The target was a BIG2 domain-containing protein from a Marinimicrobia bacterium.

Target sequence: MKYLKIYLYLPFLLSSLFLSCEDKNASYIQVPSSIVITPVNSILKPNESIQLYSLVIDKNNSKIDEPEVVWSSTNELVASVNQKGLVTTKSKGSVTIIATVGTIQGMAEIVVSTTRRRVLSEMFTSST

Starting nanobody (VHH), numbered sequentially along the chain: QVQLVESGGGLVQAGDSLRLACAASGITFSSYAMGWFRQAPGKEREYIARIFAITGKTYYADSVKGRYTISRDNAKNTAYLQMNSLKPEDTANYYCAASDRYVGLRTEEEYDYWGQGTQVTVSS

Predicted starting complex, target first:
């Protein structure tokens, strides 16, 4: 009974296929694990802006699209951040910008300086 | 004893507007993201829209984007779905749902609490 032996093994293989399909469906639910902010370090003058980007990664090292990211600044007097991650600098100092998803956080550092080294080649090319 | 109760469904004509409400009890409403789903006869339940708890940020399925607006009133423990330019294909049973998640919320399994639904019928 060659066909019967195939059927006996086939239920085992079908059981494995059903578990695989259900695992596929179960893995659709993402659990946040980490947040990466880019750029992670920036130096700006007062009254400048920089757009920060967050990458939220789940426990399977996959990107999470459209997370609820709450942006905050540790010192609003130095720099503020809006809900889209746009930083606006105000006064000299250092500040940490935090992106939060539930209990998971990522951090970026902003240094606001009234002096920085001039890039001579950039000055010649941009000052037409 | 969590309850979500939808209201505002009914029979309307194509091109009409309708506002659904979802009254919540038994949860700290301001801590819950809210979503709307719909189920047409013989079809799977379809994600429509969601609104996050902390930021109030909203997202929409492509099928309703530009026509539907989700909103919330934390003082009234109520979520809303404003539906404009209604079409016969919008005919469905509409469900609200609640979740304490901060990510995803495009699938039924991501929501913990569900309403019983309110029927919307759009005649041509």

All structures and binding effects here are model predictions, and experiments might show otherwise.

The first trial made the mutation T55A in the binder's CDR2, and according to the prediction it left the binder worse at holding the target. T55 had rested against the target's E68 and hydrogen-bonded to it through both backbone and side chain. With alanine, the complex could not be modelled reliably. Alanine has no hydroxyl to offer a carboxylate, which probably accounted for part of the loss. The starting design remained the current lead.

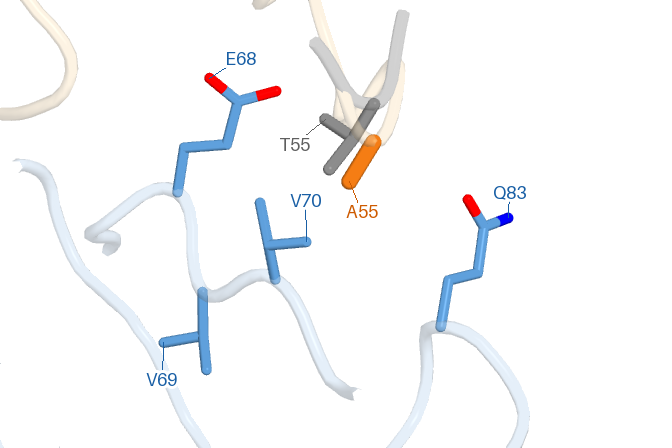
T55A near the target's E68, V69, V70 and Q83, with the old side chain in gray, the new one in orange and target residues in blue. Dashes in these pictures mark polar contacts in a single prediction; the text counts only contacts that most of the models share.

In the second trial, E109V in CDR3 was expected to leave binding essentially as it was. The glutamate had only grazed the target's Y28 and I29, whereas valine settled against I29. Pairing aliphatic side chains is chemically reasonable, but this contact apparently added little, and the mutation was not kept.

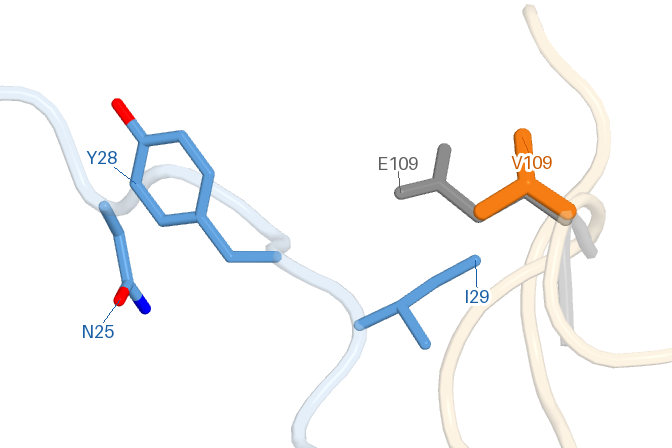
E109V with the target's N25, Y28 and I29.

The third trial tested I54G in CDR2, and the predicted effect was, in a word, severe. I54 had lain against the target's E68 and V70 while its backbone hydrogen-bonded to E68. The much poorer glycine variant had no dependable docking position. Glycine can still make backbone bonds, but it provides no side-chain surface and loosens a loop, and either change could have undermined the hold on E68. Isoleucine stayed.

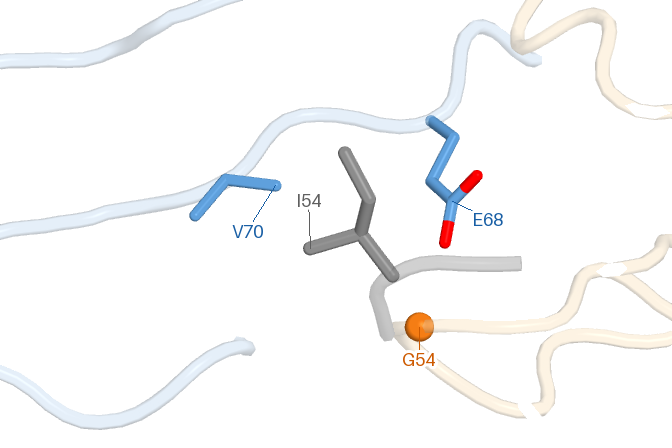
I54G with the target's E68 and V70.

With R50G installed in the fourth trial, the nanobody was predicted to be a far inferior binder. R50, in CDR2, had formed a salt bridge with E66 in a loop of the target. Glycine removed both the positive charge and the reach needed for that pairing, and no trustworthy complex emerged. The mutation was dropped, although this trial alone could not separate lost charge from added flexibility.

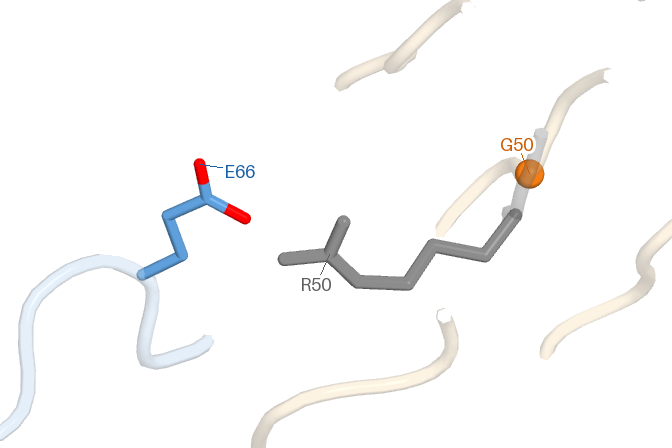
R50G with the target's E66.

The fifth trial tried R50S, which by the prediction also made the binder much worse at holding the target. Again the binding arrangement was uncertain. Serine is less flexible than glycine and can hydrogen-bond, but it is short and uncharged. Together, the two substitutions suggested that the long, positive side chain reaching the target's E66 was what mattered, and R50 was retained.

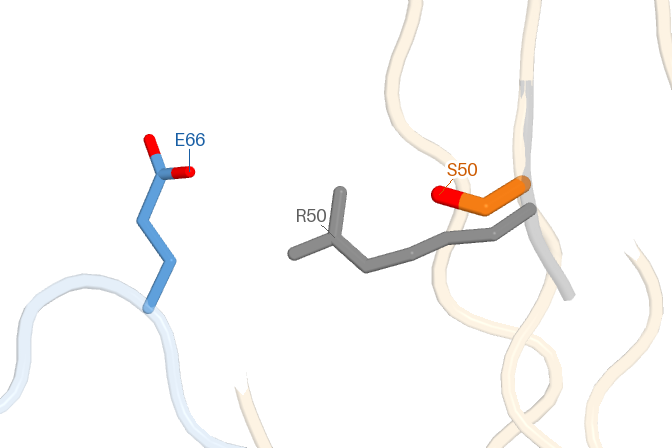
R50S with the target's E66.

In the sixth trial, G104N in CDR3 was expected to improve binding greatly. Glycine had made no persistent contact with the target. Asparagine hydrogen-bonded to the target's Q30 and engaged the backbone of E66, both through its side chain and by a main-chain pairing. The binder's F52 also gained contact with the target's P67. An amide can donate and accept hydrogen bonds, so it plausibly suited these polar groups and drew the loops together. This variant became the current lead.

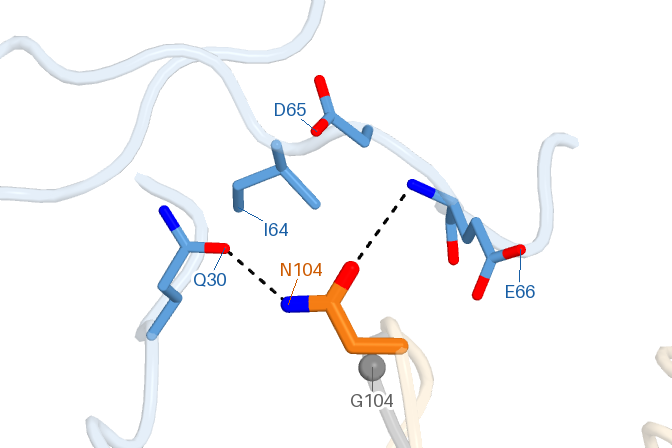
G104N with the target's Q30, I64, D65 and E66.

The seventh trial introduced T55F, and the computed verdict, put briefly, was much worse. Threonine's hydrogen bonds and close fit with the target's E68 gave way to a complex that could not be placed with confidence. Like alanine, phenylalanine lacks a hydroxyl, and its ring may also have crowded the site. Both results pointed to a small hydrogen-bond donor here, and the current lead kept T55.

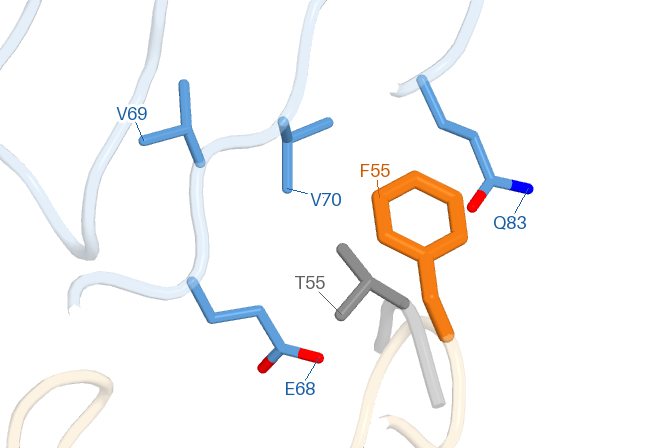
T55F with the target's E68, V69, V70 and Q83.

With N104I in place in the eighth trial, the model gave a far weaker binder. Isoleucine touched the target's I64, but the hydrogen bonds to Q30 and E66 disappeared. The damage spread to CDR2, where F52 lost the target's P67 and the backbone of A53 lost a hydrogen bond to E68. Asparagine's advantage over glycine therefore seemed to come from its polar bonds more than from filling space, and it was kept.

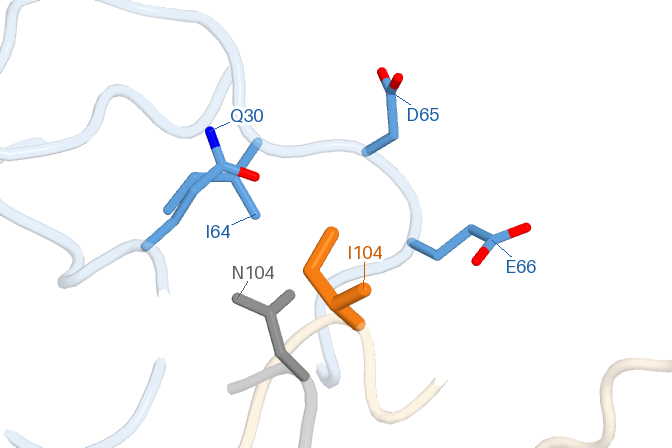
N104I with the target's Q30, I64, D65 and E66.

According to the prediction, the ninth trial's Y102F, in CDR3, made the binder no better or worse at holding the target. Phenylalanine preserved the main-chain hydrogen bond with the target's E68 and lay against the target's G102, just as tyrosine had. The tyrosine hydroxyl thus appeared dispensable. The current lead was unchanged.

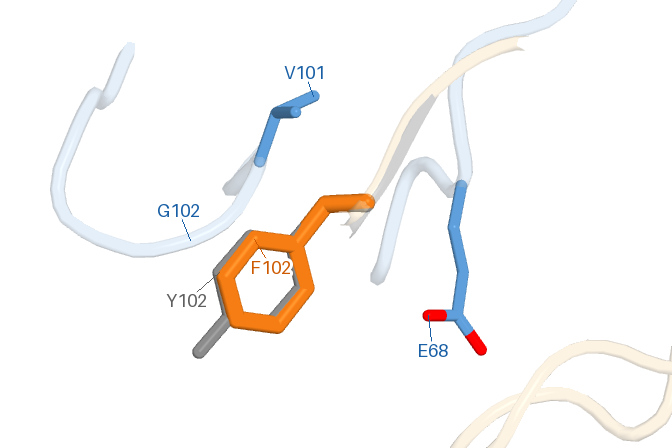
Y102F with the target's E68, V101 and G102.

In the tenth trial, Y102P was expected to strengthen binding. Proline kept the main-chain bond with the target's E68 and the contact with its G102, and added contact with its V101. Proline has no backbone NH, but its carbonyl can still accept a hydrogen bond. Its compact ring may have fitted better than either aromatic ring, or stiffened CDR3 in a useful shape. The variant, carrying G104N and Y102P, became the current lead.

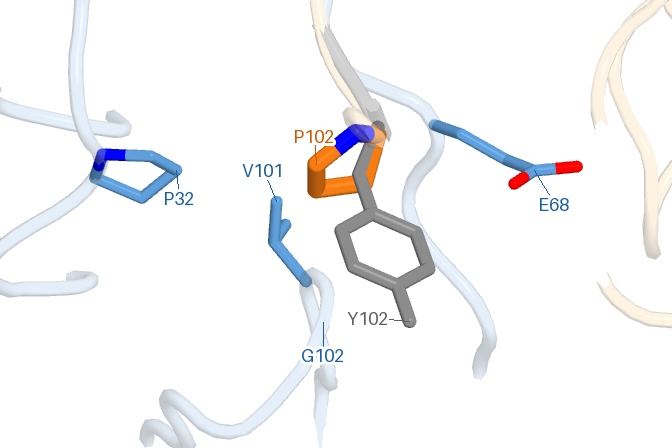
Y102P with the target's P32, E68, V101 and G102.

The eleventh trial examined I54Y, whose predicted effect was, in a word, neutral. Tyrosine maintained the backbone hydrogen bond and side-chain contact with the target's E68 but gave up V70. Set beside the glycine result, this suggested that position 54 needed a substantial side chain next to E68 more than it needed to reach V70. Isoleucine was carried forward.

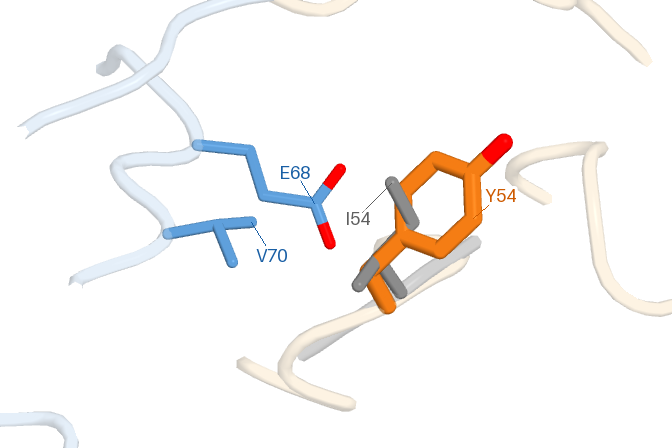
I54Y with the target's E68 and V70.

Once F52P was installed in CDR2 in the twelfth trial, the binder was predicted to be greatly inferior. Phenylalanine had covered the target's P67 and E68, while proline reached only E68. The binder's N104 also lost its side-chain hydrogen bond to the backbone of the target's E66. Aromatic rings stack well on proline, so F52 probably helped seat this target loop, although the new proline might also have distorted CDR2. The mutation was discarded.

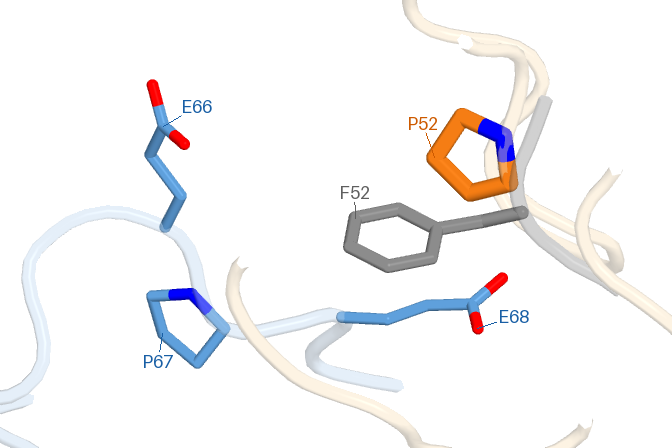
F52P with the target's E66, P67 and E68.

In the thirteenth trial, the prediction for Y59N in CDR2 was that the binder held the target about as well as before. In the current lead, tyrosine only brushed the target's E66, whereas asparagine hydrogen-bonded to it. The new bond may have been worth little because that glutamate already had arginine partners, and the mutation was not adopted.

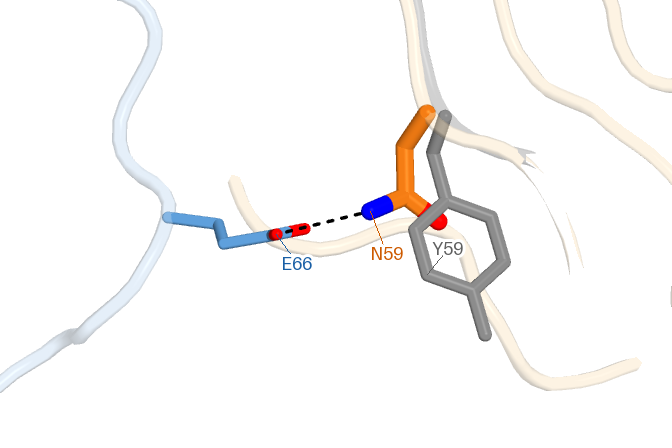
Y59N with the target's E66.

The fourteenth trial's mutation, Y59A, was expected to improve binding. Alanine, like tyrosine, had only marginal contact with the target's E66, so the contacts did not explain the gain. They did suggest that neither an aromatic ring nor a hydrogen bond was needed here. Y59A joined G104N and Y102P in the current lead.

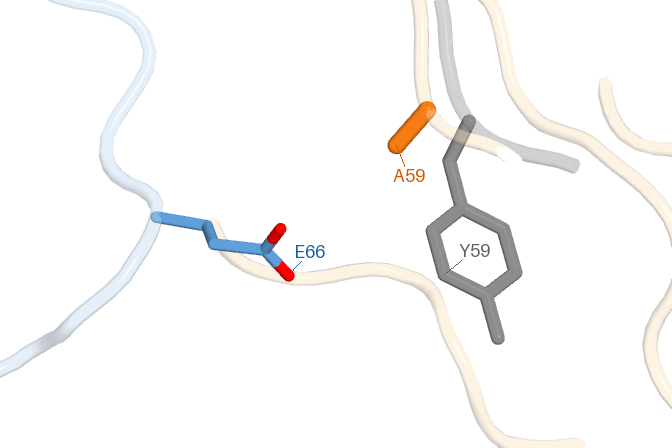
Y59A with the target's E66.

The fifteenth trial made A53T in CDR2, and the predicted result, in short, was far worse. The backbone of A53 had hydrogen-bonded to the target's E68, and with threonine no reliable complex was obtained. Because that bond did not involve the side chain, the likely problem was that a larger, branched residue disturbed the turn holding the glutamate. Alanine was retained.

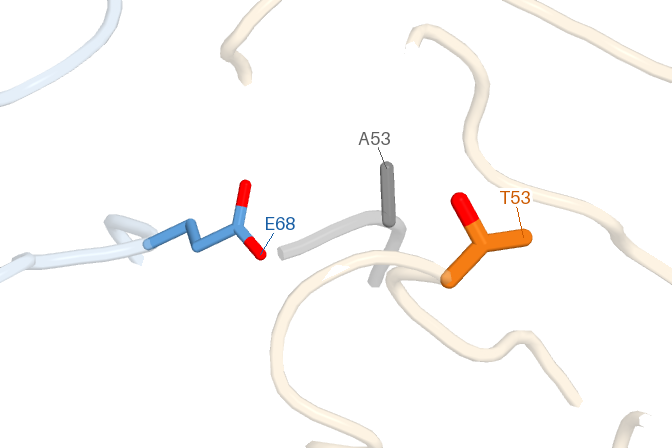
A53T, with the variant laid onto the earlier design's pose, beside the target's E68.

With G56P installed in CDR2 in the sixteenth trial, the nanobody was modelled as an equivalent binder. Glycine and proline both only skimmed the target's E68. The loop evidently tolerated a rigid residue at this peripheral position without profiting from it, and the current lead stood.

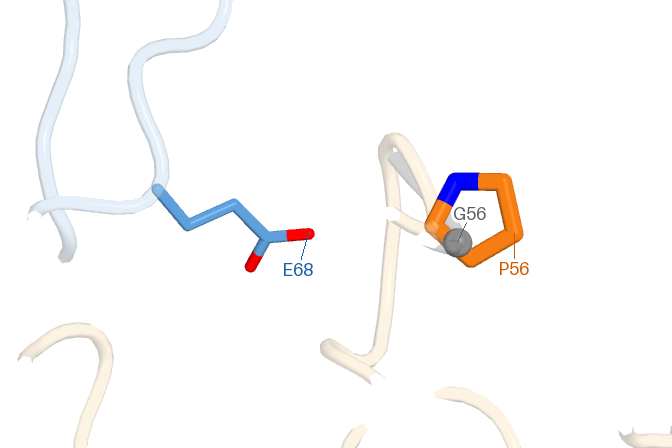
G56P with the target's E68.

The best design overall combined Y59A, Y102P and G104N. It was predicted to bind far better than the starting nanobody, and its interface was modelled with confidence.

Final sequence: QVQLVESGGGLVQAGDSLRLACAASGITFSSYAMGWFRQAPGKEREYIARIFAITGKTAYADSVKGRYTISRDNAKNTAYLQMNSLKPEDTANYYCAASDRPVNLRTEEEYDYWGQGTQVTVSS

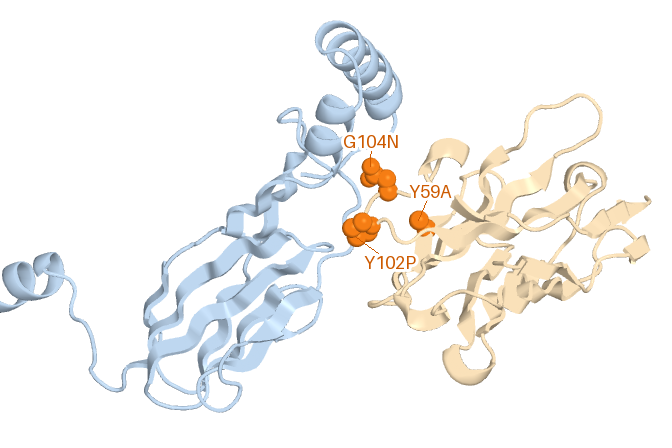
The whole final complex, with the target in pale blue, the binder in pale orange and the side chains that differ from the start as orange spheres.

Against this target, the predictions favored a binder that gripped the loop from E66 to E68 by both its side chains and its backbone. The target's E66 called for long, positive partners, supplied by the binder's R50 and by R106, which was not varied. The target's E68 was held by the backbone of binder residues 53 to 55, best supported by a small residue at 53, a substantial one at 54 and threonine's hydroxyl at 55. The binder's aromatic F52 covered the target's P67.

In CDR3, the predictions favored asparagine at 104, bonding to the target's Q30 and E66 backbone, and proline at 102, pairing with the E68 backbone while resting against the target's V101 and G102. The binder's V103, also untested, provided a nonpolar contact with the target's P32, I64 and P67. At the margins, alanine was preferred at binder position 59, while the substitutions at 56 and 109 made little difference. The changes to avoid, by these predictions, were removing the charge at 50, placing proline at 52, enlarging 53, stripping 54 to glycine, and putting nonpolar side chains at 55 or 104.